# Reading a nanobody interface with a YbaB/EbfC family protein

The nanobody covers a largely helical surface where leucine, valine and phenylalanine side chains lie beside arginines and a histidine. This surface belongs to the target, a YbaB/EbfC DNA-binding family protein from Pseudonocardiaceae.

Target sequence: MAADESMRQVEDAVELAVRRDEQFTEARRQIDALTATERSPGGAMEVTVGSDGNVLDVRCTDQINTLSPREIADTVRSCVQRAQAGIAREVERILRATAPGDPLTEHLVANAHQAFPAPAPDEPAPEVQTSAPGRRRIGGPGNDGDDPDDDWNGRPVLSRTPR

Starting nanobody sequence: QVQLVESGGGLVQPGGSLRLSCAASGRLFGYLADIVMAWFRQAPGQGLEAVATIRDYDGSTYYADSVKGRFTISRDNSKNTLYLQMNSLRAEDTAVYYCAAFPVFFRETDYWGQGTLVTVSS

All complexes here are modeled, and their binding outcomes are predictions rather than measurements. Numbering is sequential along each chain, not an antibody scheme, and residues are the binder's unless marked as the target's. Each variant is compared with the parent sequence, the best design up to that point.

## Tyr57Met

Tyr57 in CDR2 hydrogen-bonds to target Arg20 and lies against target Pro103, Leu104 and His107. How would methionine change the interaction?

It likely wouldn't, and the parent sequence stays. In a shifted pose, Met57 keeps only target Leu104 and His107, while framework Phe40 reaches target Met7. Gains and losses may cancel.

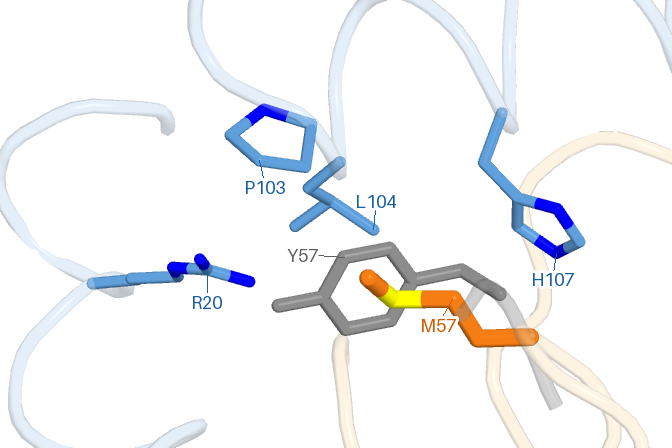
Tyr57Met beside target Arg20, Pro103, Leu104 and His107, with the old side chain gray, the new one orange and the target's residues blue. Dashes in these pictures mark polar contacts in a single prediction; a bond that most other predictions lack is treated as absent in the text.

## Gly26Glu + Arg27Tyr

Neither CDR1 residue holds a steady contact with the target. If the parent sequence acquires both mutations, which way does binding move?

Probably nowhere, so neither is kept. The new side chains also stay off the target, which may explain the tolerance.

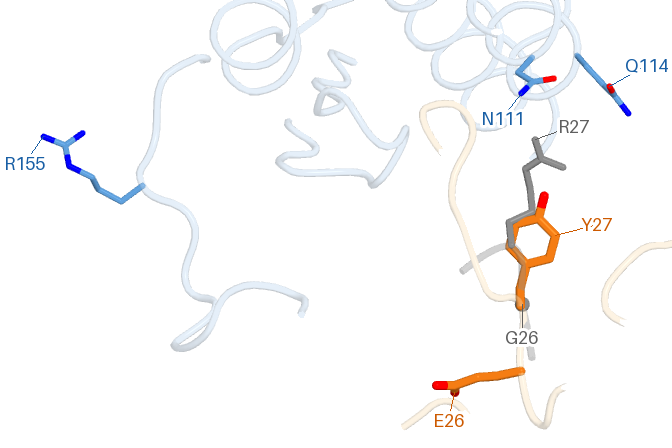
Gly26Glu + Arg27Tyr with target Asn111, Gln114 and Arg155.

## Tyr57Phe + Val104Tyr

Phenylalanine removes the hydroxyl from Tyr57, a partner of target Arg20, while tyrosine enlarges CDR3's Val104, which touches target Ala17. Do we lose affinity?

No, predicted affinity holds, and the parent sequence stands. The pose is too uncertain to explain why.

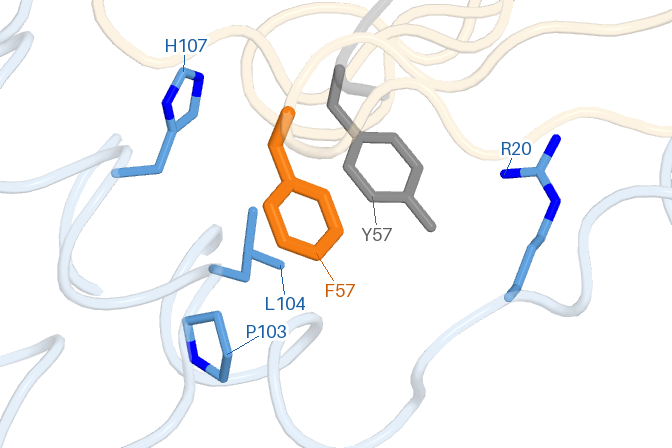
Tyr57Phe with target Arg20, Pro103, Leu104 and His107.

## Val104Ala

Val104 rests on target Ala17. How would trimming it to alanine change the interaction?

Predicted binding is about the same, and valine stays. No reliable pose emerges, but valine's extra bulk appears to contribute little.

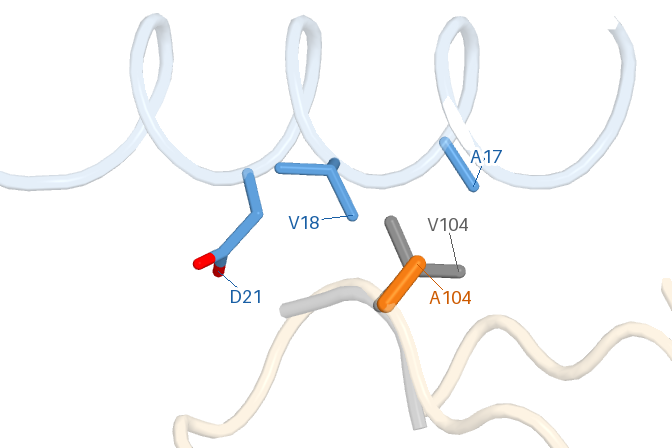
Val104Ala with target Ala17, Val18 and Asp21.

## Tyr31Phe + Phe105Leu

Tyr31 in CDR1 hydrogen-bonds to the backbone of target Ser51 amid target Val91, Asn111, Ala112, Ala115 and Phe116. Phe105 in CDR3 meets target Phe24, Arg28 and Leu108. With both mutations, where does binding go?

It probably stays flat, and the pair is dropped. The pose is uncertain, though retaining hydrophobic side chains may soften the change.

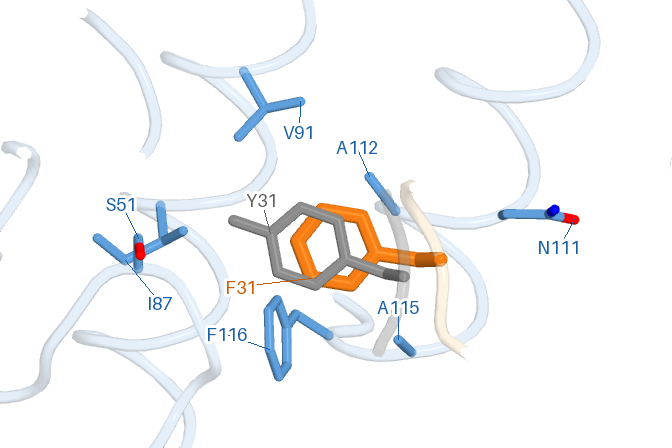
Tyr31Phe with target Ser51, Val91, Asn111 and Phe116.

## Arg27Lys + Asp56Glu

Arg27 has no lasting target partner, while Asp56 in CDR2 hydrogen-bonds to target His107. Do these charge-preserving mutations cost affinity?

No, modeled affinity is level, so the parent sequence remains. The binder shifts and Glu56 lets go of the histidine, but a new salt bridge from Arg107 to target Glu11 may compensate.

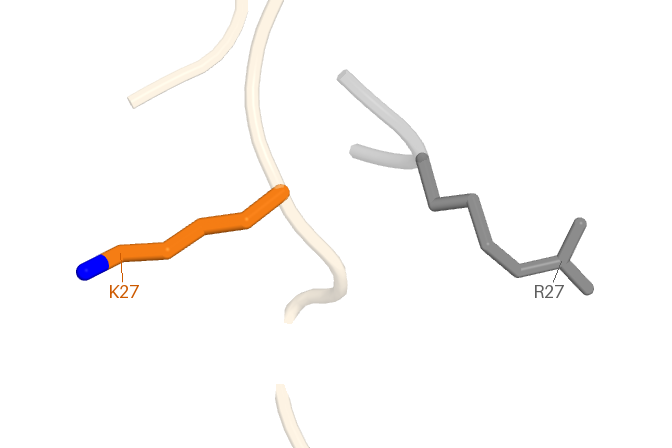
Arg27Lys with the old binder overlaid on the new pose and no target residue near enough to draw.

## Tyr31Ile + Ala33Ile

Tyr31 occupies the site around target Ser51 and Phe116, and nearby Ala33 grazes target His107, Leu108 and Asn111. How would two isoleucines change the interaction?

They are predicted to weaken it and are discarded. No dependable pose shows why; losing the ring and crowding position 33 are both possible causes.

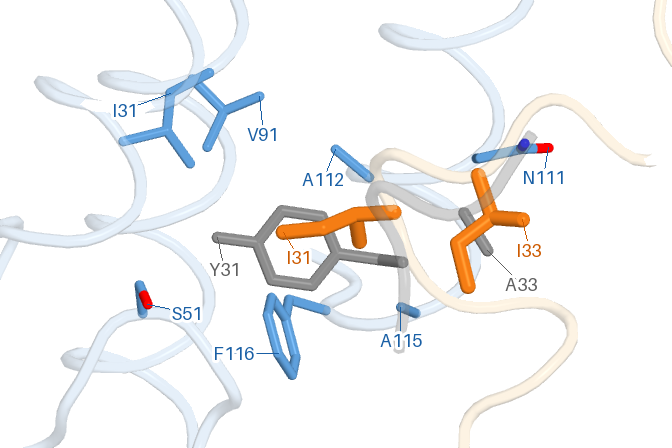
Tyr31Ile + Ala33Ile with target Ile31, Ser51, Asn111 and Phe116.

## Gly30Ser + Phe105Leu

Gly30 in CDR1 makes no steady contact. Phe105 lies against target Phe24, Arg28 and Leu108, and its backbone hydrogen-bonds to that arginine. Which way would this pair move binding?

Upward, most likely, and both mutations join the parent sequence. In a shifted pose, Leu105 meets target Asp21, Phe24 and Leu108, Phe106 gains target Phe24, and Phe40 gains target Met7. The smaller leucine may make room for its neighbor, though neither mutation is tested alone.

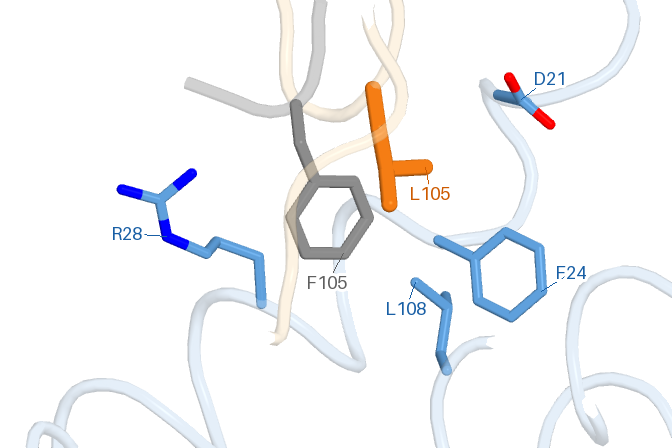
Phe105Leu with target Asp21, Phe24, Arg28 and Leu108.

## Arg55Tyr

Arg55 in CDR2 forms a salt bridge with target Asp21 but sits near the like charge of target Arg20. If we substitute tyrosine, do we lose affinity?

Yes, predicted affinity falls, so arginine stays. The pose is unresolved, but the salt bridge may be worth more than relief from repulsion.

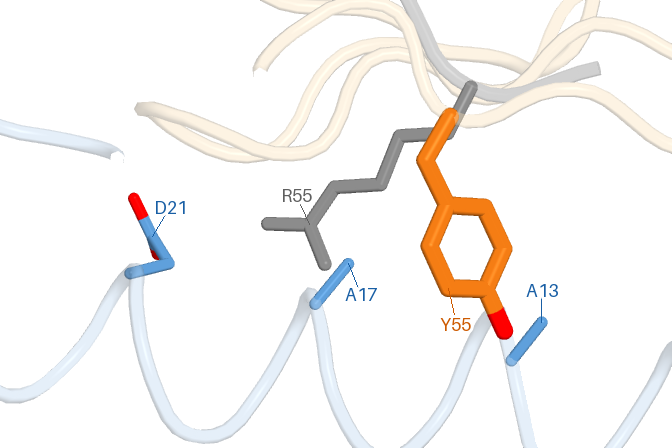
Arg55Tyr with target Ala13, Ala17 and Asp21.

## Pro103Asp

Pro103 in CDR3 has no consistent target contact. How would aspartate change the interaction?

It is predicted to strengthen it, and Asp103 is carried forward. Aspartate finds no partner either, and as the binder moves, Phe40 leaves target Met7 and Leu105 leaves target Leu108. The contacts don't explain the gain; removing proline's backbone constraint may let the loop settle differently.

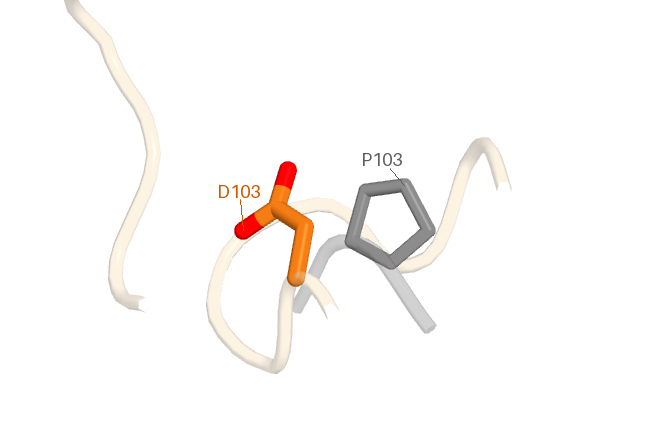
Pro103Asp, with no target residue close enough to show.

## Ser30Ile

Ser30 only brushes target Asn153 and Gly154. If it becomes isoleucine, which way does binding move?

Downward, most likely, so serine stays. Ile30 has no stable contact, although Leu32 gains target Arg28. A bulky, branched side chain may suit this part of CDR1 poorly.

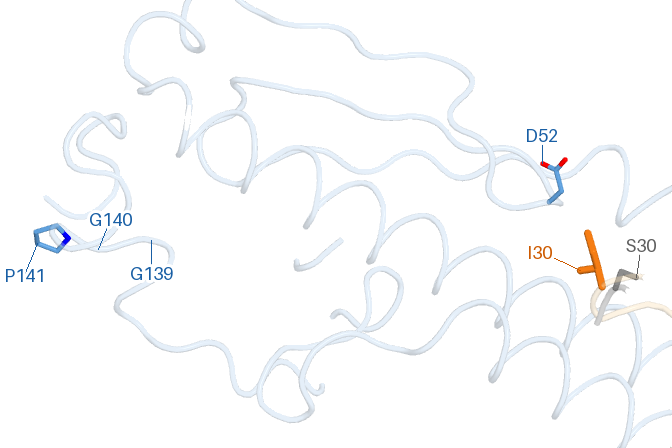
Ser30Ile with target Asp52, Gly139, Gly140 and Pro141.

## Tyr57Met

In the current parent sequence, Tyr57 touches target Pro103, Leu104 and His107, without a hydrogen bond to target Arg20. Does methionine cost affinity here?

No, predicted affinity rises, and Met57 is adopted. It touches the same residues in an adjusted pose. With no hydrogen bond left to sacrifice, a flexible side chain may simply fit better. A mutation that is neutral in one background can help in another.

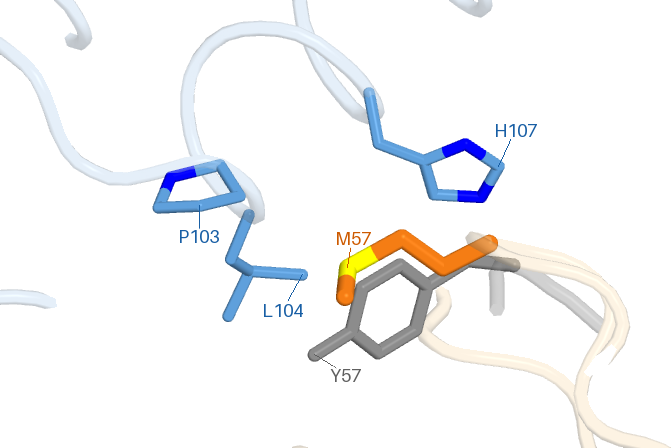
Tyr57Met with target Pro103, Leu104 and His107.

## Asp34Ile + Asp110Ile

Asp34 in CDR1 rests against target Leu104, while Asp110 in CDR3 has no regular partner on the target. How would two isoleucines change the interaction?

They weaken it greatly in the prediction, and both aspartates stay. Yet in the altered pose, Ile34 touches target Leu104 and Leu108, and Ile110 reaches target Met7. Leu105 does lose target Leu104, but contacts hardly explain such a drop. Either aspartate might support the shape of its loop.

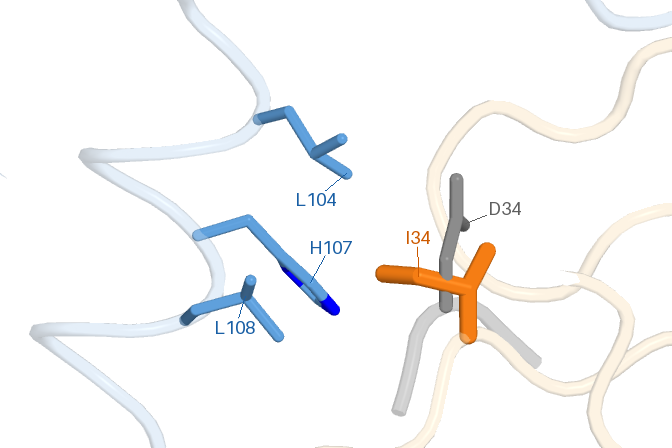
Asp34Ile with target Leu104, His107 and Leu108.

## Tyr31Leu + Phe106Ser

Tyr31 still sits by target Ser51 and Phe116. Phe106 in CDR3 covers target Phe24 and Arg28, with a backbone hydrogen bond to target Arg20. Where does binding go with both replaced?

Sharply downward, most likely, and the pair is rejected. There is no trustworthy pose, but losing aromatic packing at either site is a plausible cause.

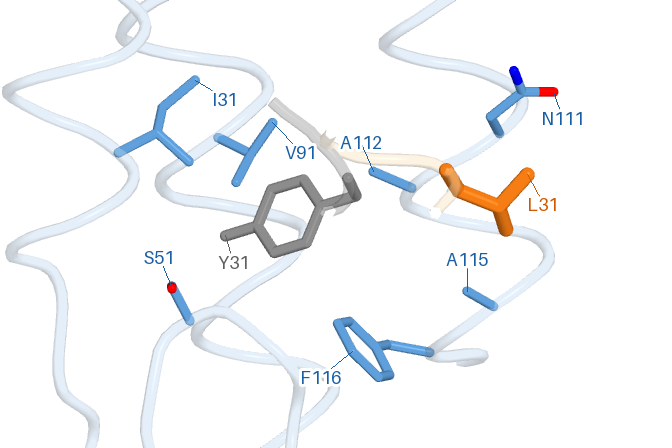
Tyr31Leu with target Ser51, Val91, Asn111 and Phe116.

## Ser30Gly + Thr53Leu

Neither Ser30 nor CDR2's Thr53 steadily touches the target. If we restore glycine and introduce leucine, do we lose affinity?

No, we are predicted to gain it, and both enter the parent sequence. The binder repositions, with Leu53 on target Val10 and Ala13. Val36 also reaches target Val10, Leu32 meets target Arg28, and Tyr31 adds a backbone hydrogen bond with target Asn111. Leucine plausibly extends a hydrophobic patch, though glycine may contribute too.

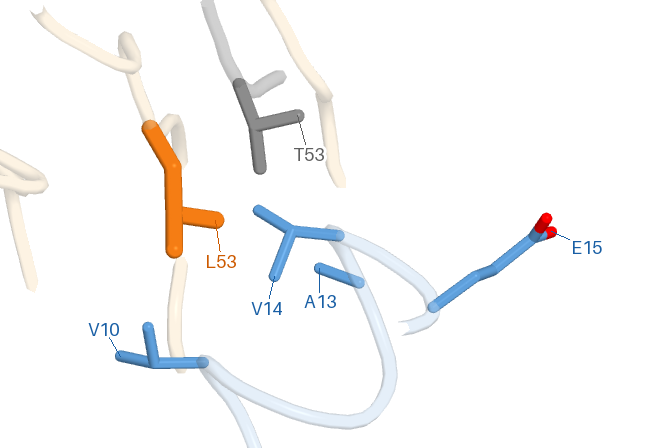
Thr53Leu with target Val10, Ala13, Val14 and Glu15.

## Arg27Met + Val36Lys

Arg27 remains off the interface, while Val36 in CDR1 touches target Val10. How would these mutations change the interaction?

They are expected to weaken it, and neither is kept. Met27 finds no partner, Lys36 merely skims target Val14, Leu16 and Ala17, and framework Phe40 and Ala50 lose target Gln9. A charge in the hydrophobic patch may displace the binder.

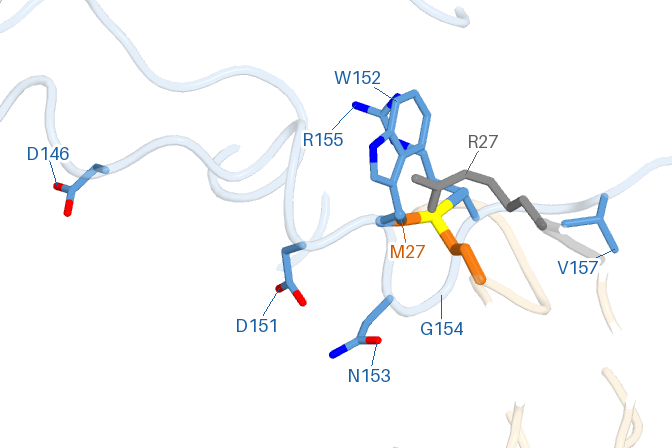
Arg27Met with target Asp151, Trp152, Asn153 and Arg155.

## Asp56Glu + Met57Phe

Asp56 now only grazes target His107, and Met57 lies on target Leu104 and His107. If the parent sequence acquires this pair, which way does binding move?

Probably downward, so it is set aside. Glu56 still grazes the histidine and Phe57 adds target Pro103, but Tyr31 loses its backbone hydrogen bond with target Asn111. The rigid ring or the longer acid may nudge the binder out of position.

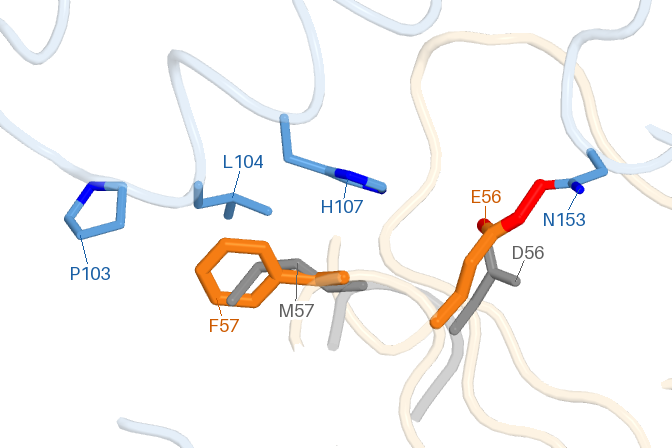
Asp56Glu + Met57Phe with target Pro103, Leu104, His107 and Asn153.

## Val36Lys + Phe106Pro

Val36 contacts target Val10, and Phe106 contacts target Phe24 and Arg28. Do lysine and proline cost affinity?

Yes, computed affinity falls, and the parent sequence stands. Lys36 makes only glancing contacts, Pro106 moves to target Asp21, Glu22 and Thr25, and Phe40 slides from target Ser6 and Gln9 to target Ala13 and Ala17. Either the added charge or the lost aromatic ring could drive this slippage.

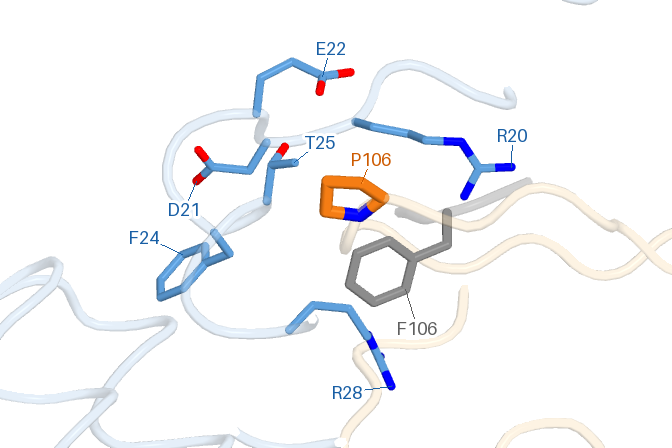
Phe106Pro with target Asp21, Glu22, Phe24, Thr25 and Arg28.

## What this target wants from a binder

The best design carries Thr53Leu + Tyr57Met + Pro103Asp + Phe105Leu. Its predicted binding is far better than the starting nanobody's, and its interface is modeled with confidence.

Final sequence: QVQLVESGGGLVQPGGSLRLSCAASGRLFGYLADIVMAWFRQAPGQGLEAVALIRDMDGSTYYADSVKGRFTISRDNSKNTLYLQMNSLRAEDTAVYYCAAFDVLFRETDYWGQGTLVTVSS

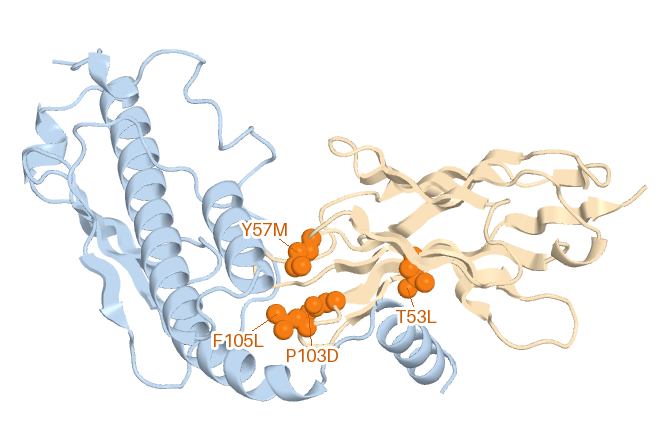
The whole final complex, with the target pale blue, the binder pale orange and side chains that differ from the start as orange spheres.

The predictions favor aromatic side chains at two sites: Tyr31 among target Ser51, Val91 and Phe116, and Phe106 against target Phe24 and Arg28. The evidence for both comes from paired mutations. Elsewhere they favor nonaromatic hydrophobic residues, with Leu105 on target Phe24 and Leu104, Met57 on target Leu104 and His107, and Val36 and Leu53 around target Val10.

The modeled interface extends along the target's N-terminal helix, where Phe40, Phe102 and Trp112 gather around target Ser6, and Leu48 and Ala50 make backbone hydrogen bonds with target Gln9. Salt bridges link Arg107 to target Glu11 and Glu108 to target Arg28.

The predictions also favor a small residue at position 30, arginine over tyrosine at 55, and aspartate over proline at 103. They disfavor the variants that put lysine at 36, remove the aromatic ring at 31 or 106, or replace both Asp34 and Asp110 with isoleucine. Extra hydrophobic contact alone does not ensure stronger predicted binding.